User: What surface does this nanobody cover on its target, a phage tail assembly chaperone from Desulfovibrionaceae?

Target: MDLRVLAELKEYLTVKQHTPGRLKVKVDLAIRNHPKLPQLQNAAKSGSSAIKKTNLNIFTQTLTVDYDVNMLPFESLQELLSCDDPDRIASLATELMESVSV

Starting nanobody: QVQLQESGGGLVQPGGSLRLSCAASGSISNNNAMGWYRQTPGNQRELVATIANSGETKYADSLKGRFTISRENAENTVYLQMNSLKPEDTAIYYCKYETFDSFFDFSDYWGQGTQVTVSS

The predicted pose of the binder on its target:
């Protein structure tokens, strides 16, 4: 899995709020037509053990995720969400996936 | 994969009532919405009503008060009660099932449609 692809998918995601342990994202549903969406789906499934709670509003297309900061370090996730460098994005994503692997 | 089974359409006189049903089966997500759209010849499919598994609803403005959507989450079934039917309500009614989950599954599914005909 080439995690640099996450840079291409970020244009469909708008971070509305990110505090330690809580991420709120608006999703542009045009992402469903992106040929690399399955790679994001796989990454999300790999991190599912770190998820405490989700709140999903289909009418506003808003996803709020409460997560365990000990499994998903806030600062690494925040840099992943704000970074534009595909190589750095891939490095951060690999580190985060290793943190949730157990 | 989600499969949708629609029922309840048919022919009715103006002022009459019909109740549409749509049952979803297969890979049902924990966060979904189900609802009804309708289409007349030569026109785009338009929203009638939708209801999320949370119970939140959305209606086309012109249909408020005559149509009521409800759902039974244990059976993954949505119902549309249509009262005071008018000839303008004649259309093919399509059930829609859509997901929005934390694994970025944004699939939507459509039923085959059921004809509603309101004729004097």
């Amino acid at each position: 899995m080439d995690l640099r692809v996450l840079a291409e998918l970020k244009e469909y995601l708008t971070v509305k709020q990110h505090t330690p342990g809580r991420l709120k994202v608006k999703v542009d549903l045009a992402i469903r037509n992106h040929p690399k969406l399955p790679q994001l789906q796989n990454a999300a499934k790999s991190g599912s053990s770190a998820i405490k709670k989700t709140n999903l509003n289909i009418f506003t297309q808003t996803l709020t995720v409460d997560y365990d900061v000990n499994m998903l370090p806030f600062e690494s996730l925040q840099e992943l969400l704000s970074c534009d460098d595909p190589d750095r994005i891939a490095s951060l994503a690999t580190e985060l996936m290793e943190s949730v692997s157990v | 994969q989600v499969q949708l089974q629609e029922s309840g359409g048919g022919l009715v006189q103006p002022g009459g009532s019909l109740r549409l049903s749509c049952a979803a089966s297969g890979s049902i997500s924990n966060n979904n919405a189900m609802g009804w759209y309708r289409q007349t010849p030569g026109n785009q499919r338009e929203l009638v009503a939708t209801i999320a598994n949370s119970g939140e609803t959305k209606y086309a403005d012109s249909l408020k008060g005559r149509f009521t959507i409800s759902r039974e989450n244990a059976e993954n079934t949505v119902y549309l009660q249509m009262n005071s039917l008018k000839p303008e309500d004649t259309a093919i009614y399509y059930c829609k099932y859509e997901t929005f989950d934390s694994f970025f599954d944004f699939s939507d599914y459509w039923g085959q449609g059921t004809q509603v005909t309101v004729s004097s």

Reply: A largely hydrophobic patch of helices, strands and a loop. Every structure and verdict here is computed, not measured. Numbering is sequential along each chain, and each round mutates the template, the best nanobody so far.

User: What about Lys58 to Arg with Phe106 to Tyr?

Reply: The calculation strongly disfavors them, finding no reliable pose. In the template, CDR2's Lys58 touches target Phe59, and CDR3's Phe106 lies against target Val27, Leu29, Ile31 and Arg32. A hydroxyl may suit those greasy surroundings poorly.

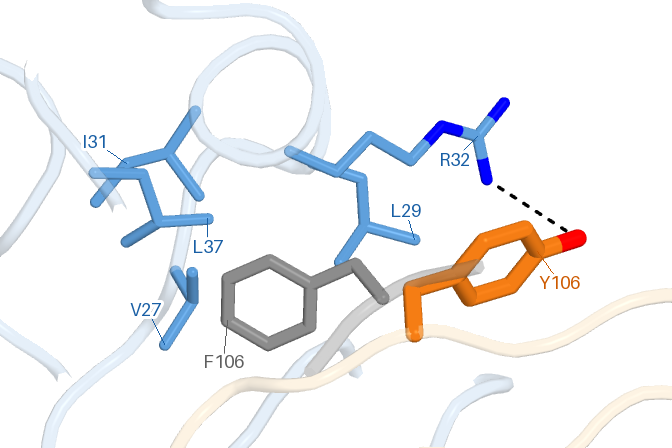
Phe106 to Tyr near target Val27, Leu29 and Ile31, with the old side chain gray, the new orange and the target blue. These views use one predicted model apiece and draw its polar contacts as dashes; the text goes by what most predictions agree on, which may be fewer bonds.

User: Glu56 to Gly and Phe100 to Tyr?

Reply: They are disfavored, and the placement becomes uncertain. Glycine removes a CDR2 side chain resting on target Phe59, while tyrosine brings polarity to a CDR3 ring among target Val27, Leu29, Leu56 and Leu63.

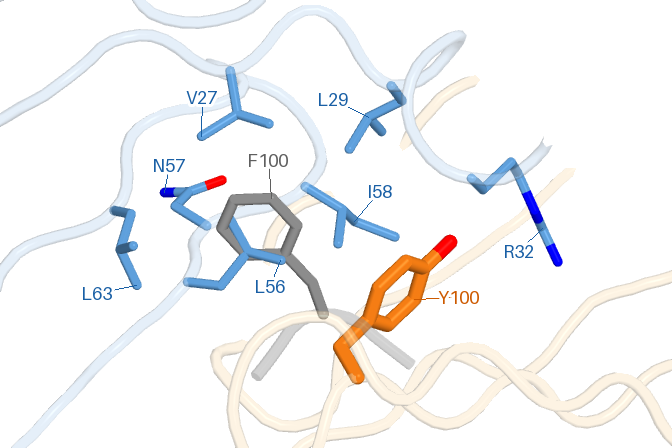
Phe100 to Tyr near target Leu29 and Leu56.

User: Lys58 to Ile with Phe104 to Tyr?

Reply: This pair is heavily disfavored, without a dependable pose. CDR3's Phe104 normally meets target Leu40 and Ala44, perhaps leaving little room for a hydroxyl, though isoleucine could also contribute.

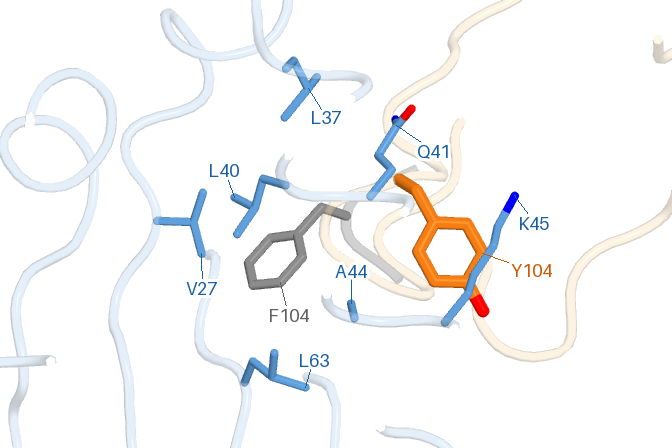
Phe104 to Tyr, overlaid on the template's pose, near target Leu40 and Ala44.

User: Asp101 to Asn and Phe106 to Val?

Reply: Again the calculation is strongly unfavorable, and docking is unresolved. CDR3's Asp101 only grazes target Leu56, so the likelier cause is valine's inability to span Phe106's hydrophobic site.

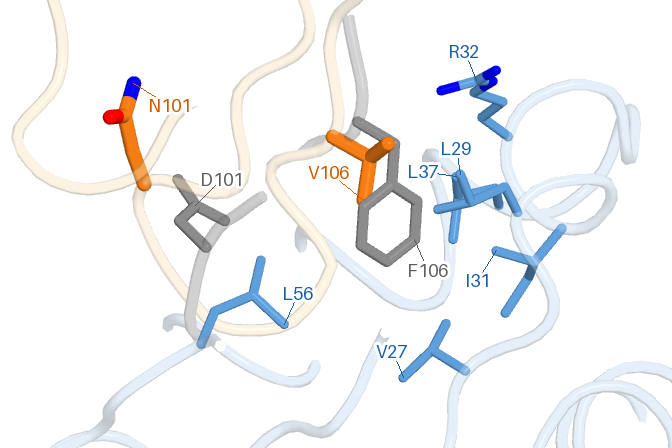
Phe106 to Val and Asp101 to Asn near target Ile31 and Leu56.

User: Thr99 to Ser plus Phe103 to Trp?

Reply: Sharply disfavored, with no credible pose. Within CDR3, Thr99 brushes target Ile58, while Phe103 rests on helical target residues Ala44, Lys45 and Ser48, where tryptophan may fit awkwardly.

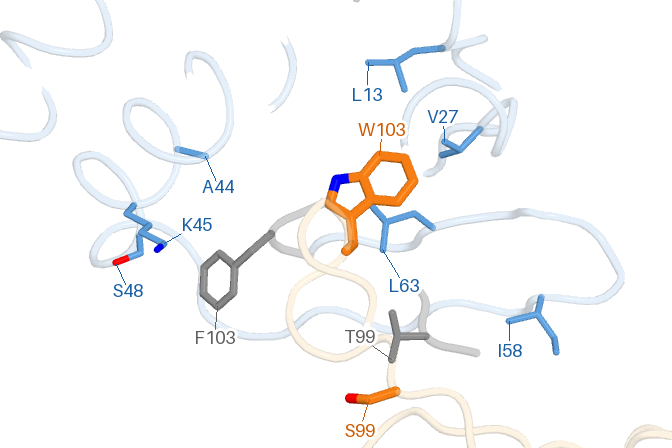
Phe103 to Trp and Thr99 to Ser near target Ala44 and Ile58.

User: Phe100 to Pro with Ser102 to Asn?

Reply: The calculation strongly disfavors these and cannot settle the complex. Proline removes a widely contacting ring and constrains the backbone; asparagine enlarges a small CDR3 residue beside target Thr54 and Leu63.

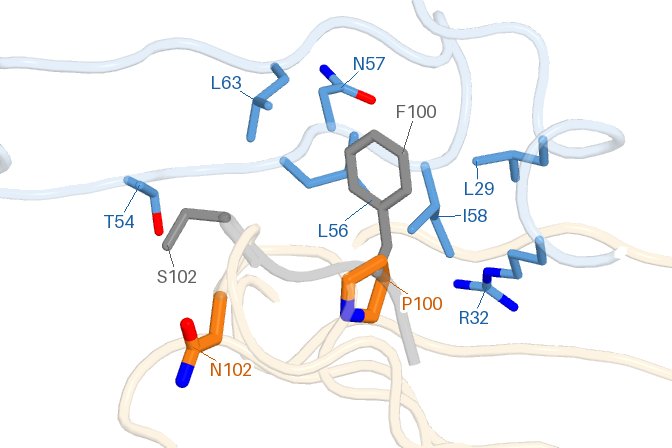
Phe100 to Pro and Ser102 to Asn near target Thr54, Leu56 and Leu63.

User: Phe100 to Ile and Phe104 to Leu?

Reply: They are disfavored, leaving the pose doubtful. Both stay hydrophobic, suggesting that ring size or shape matters at one or both sites.

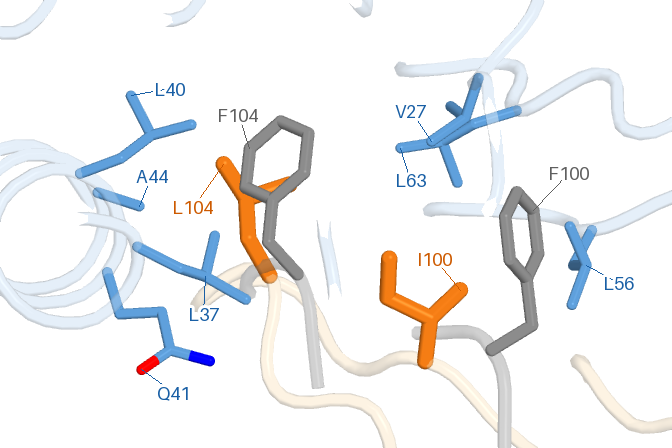
Phe100 to Ile and Phe104 to Leu near target Leu40 and Leu56.

User: Glu98 to Tyr with Asp105 to Asn?

Reply: The calculation favors this pair, which becomes the template. In CDR3, Tyr98 keeps glutamate's contact with target Ile58 and adds Leu29, plausibly suiting those nonpolar neighbors better than a charge. Asn105, like aspartate, merely skims target Gln41, though its share is unknown. Phe104 also gains target Leu13, while Thr50 loses target Phe59.

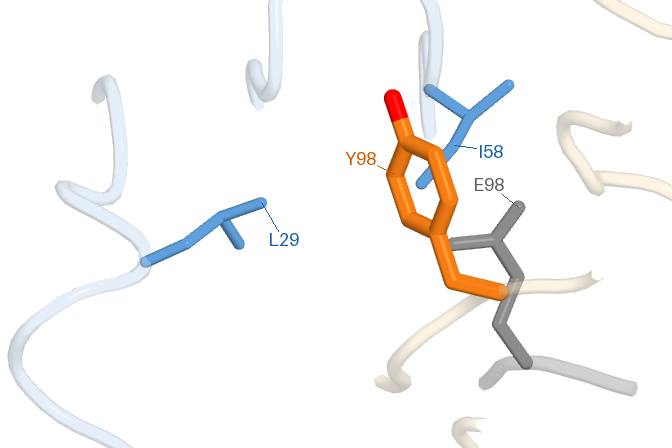
Glu98 to Tyr near target Leu29 and Ile58.

User: Lys58 to Arg and Phe103 to Trp?

Reply: These are disfavored. Arginine grazes target Phe59 as lysine now does, and tryptophan retains target Ala44, Lys45 and Ser48, so the contacts don't explain the decline.

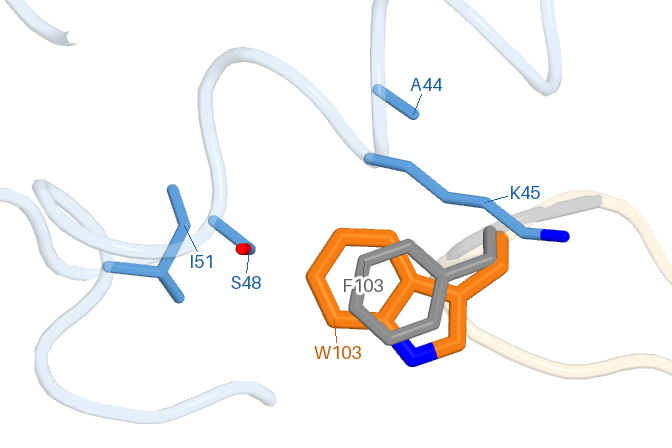
Phe103 to Trp near target Ala44, Lys45 and Ser48.

User: Lys58 to Arg with Phe104 to Leu?

Reply: The result is disfavored, although arginine gains a hydrogen bond to target Phe59's backbone. Leucine keeps the backbone hydrogen bond with target Gln41 but trades target Leu13, Leu40 and Ala44 for Val27 and Leu37. Phe100 and Phe106 also lose contacts, suggesting disturbed packing.

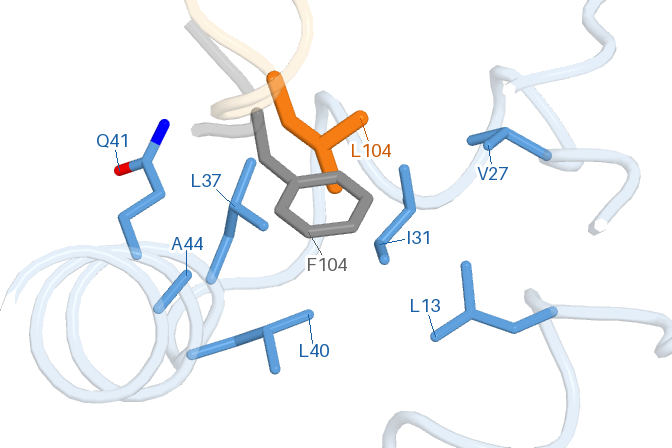
Phe104 to Leu near target Val27, Leu37 and Leu40.

User: Ser102 to Pro and Ser107 to Ala?

Reply: The calculation is essentially indifferent, so the template stays. Compact proline preserves serine's contacts with target Thr54 and Leu63, and CDR3 position 107 has no lasting contact either way.

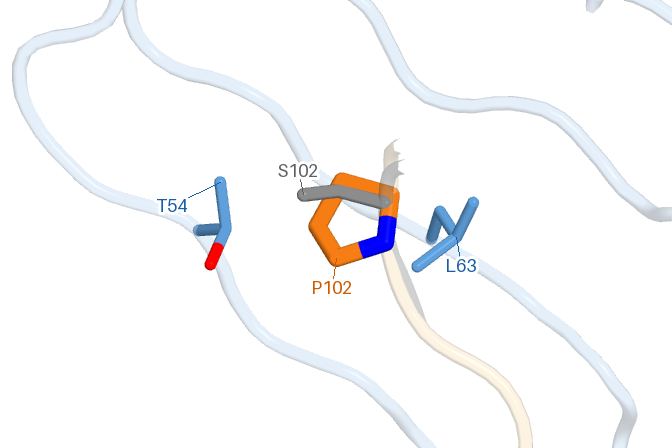
Ser102 to Pro near target Thr54 and Leu63.

User: Ala33 to Gly with Phe104 to Val?

Reply: Strongly disfavored, and no pose is trustworthy. Glycine removes CDR1's methyl against target Ile58, and valine probably cannot fill Phe104's space.

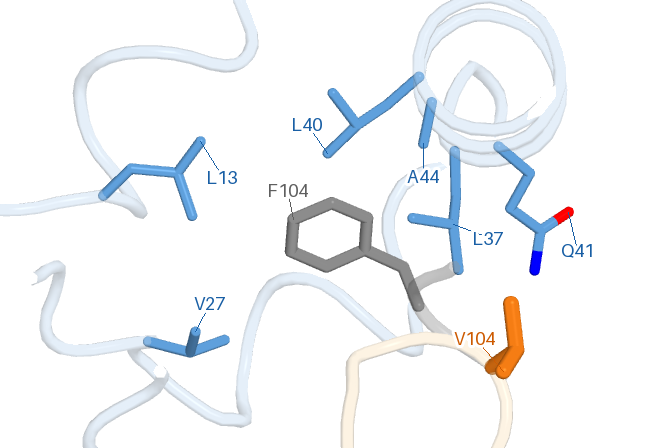
Phe104 to Val, overlaid on the template's pose, near target Leu13 and Leu40.

User: Thr57 to Asp and Phe104 to Gln?

Reply: The calculation heavily disfavors them, yielding no firm placement. CDR2's Thr57 hardly reaches target Phe59, so suspicion falls on putting a polar amide among target leucines.

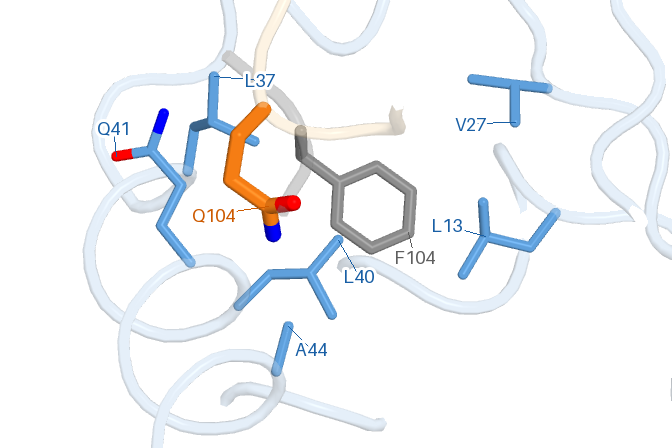
Phe104 to Gln, overlaid on the template's pose, near target Leu13 and Leu40.

User: Tyr98 to Gln plus Phe104 to Ile?

Reply: This combination is strongly disfavored, its pose undetermined. It removes rings from both target Leu29 and target Leu40, and either loss could matter.

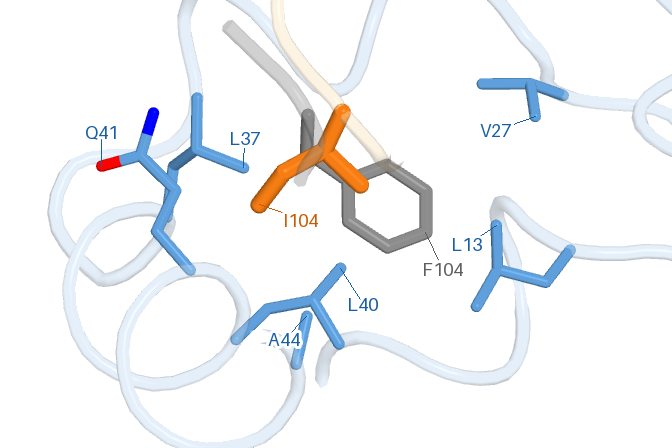
Phe104 to Ile, overlaid on the template's pose, near target Leu40 and Ala44.

User: Thr57 to Ser with Phe106 to Tyr?

Reply: They are sharply disfavored, with no convincing complex. Phe106 now also touches target Leu37. A similar result with a different partner mutation strengthens the suspicion against tyrosine's hydroxyl.

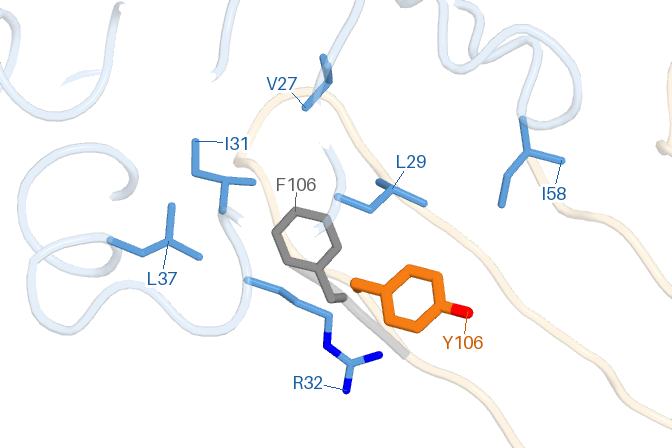
Phe106 to Tyr near target Ile31 and Leu37.

User: Lys58 to Gly and Phe100 to Ile?

Reply: The calculation strongly disfavors the pair, and the pose is unclear. Isoleucine may not bridge target Val27, Leu29, Leu56 and Ile58 as the ring does; glycine could also loosen CDR2.

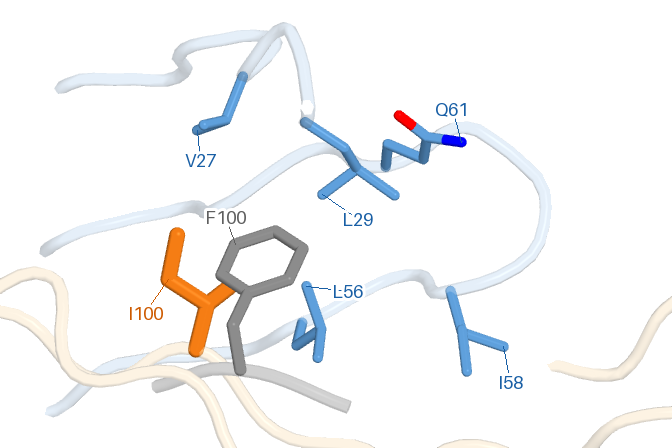
Phe100 to Ile near target Leu29, Leu56 and Ile58.

User: Ala52 to Trp with Tyr98 to Phe?

Reply: Favored by the calculation, these enter the template. In CDR2, alanine touches only target Phe59; tryptophan also covers target Ile58 and hydrogen-bonds to its backbone. Phe98 keeps target Leu29 and exchanges Ile58 for Arg32, while Ser102 gains a hydrogen bond to target Thr54. Fuller coverage of the target loop may help, but neither mutation is tested alone.

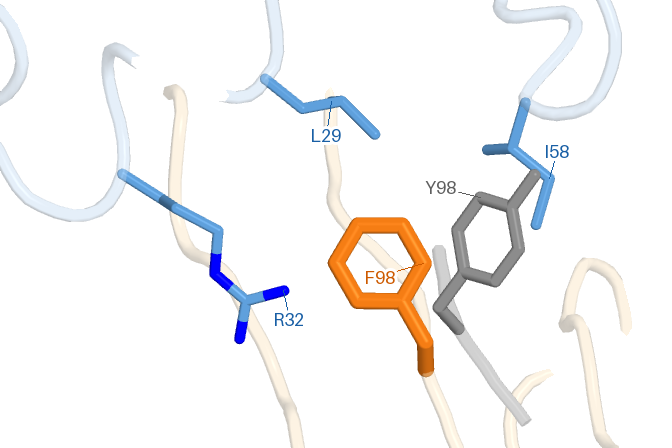
Tyr98 to Phe near target Leu29, Arg32 and Ile58.

User: Phe100 to Tyr and Ser102 to Leu?

Reply: The calculation disfavors them. Tyrosine loses target Val27, and leucine keeps target Leu63 but forfeits Thr54 and its hydrogen bond. Either loss may contribute.

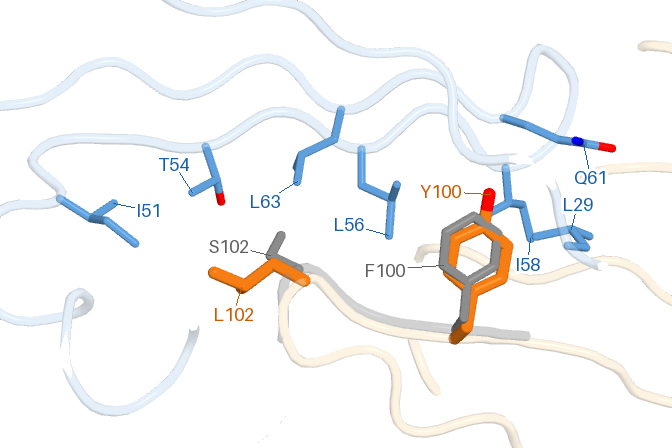
Phe100 to Tyr and Ser102 to Leu near target Thr54, Leu56 and Leu63.

User: Which design comes out best?

Reply: The one carrying Ala52 to Trp, Glu98 to Phe and Asp105 to Asn. It is strongly favored over the start, with moderate confidence in the predicted interface.

Final nanobody: QVQLQESGGGLVQPGGSLRLSCAASGSISNNNAMGWYRQTPGNQRELVATIWNSGETKYADSLKGRFTISRENAENTVYLQMNSLKPEDTAIYYCKYFTFDSFFNFSDYWGQGTQVTVSS

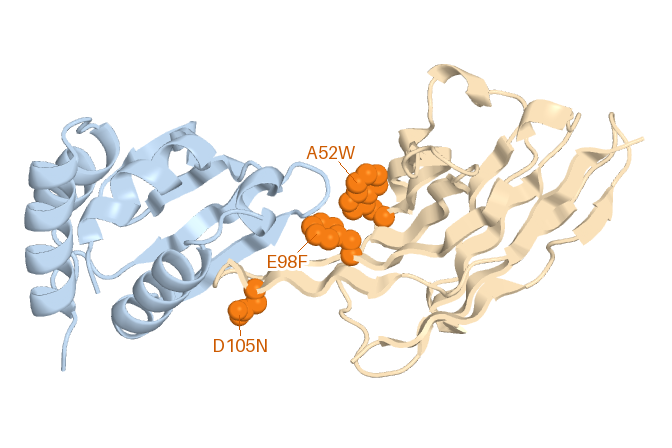
The final complex, target pale blue and binder pale orange, with side chains differing from the start as orange spheres.

User: What does this target want from a binder?

Reply: The predictions favor CDR3 phenylalanines across its hydrophobic patch: Phe100 on target Val27, Leu29, Leu56 and Ile58; Phe103 on target Ala44, Lys45 and Ser48; Phe104 on target Leu13, Val27, Leu40 and Ala44; and Phe106 on target Ile31, Arg32 and Leu37.

Around these, they favor an aromatic residue at binder position 98, tryptophan at 52 against target Ile58 and Phe59, and a compact serine or proline at 102. Binder Asp108 retains a salt bridge with target Arg32, though its importance is untested.

Avoid shrinking, enlarging or adding polarity to those four phenylalanines: every design replacing one is disfavored, although paired mutations leave individual blame uncertain.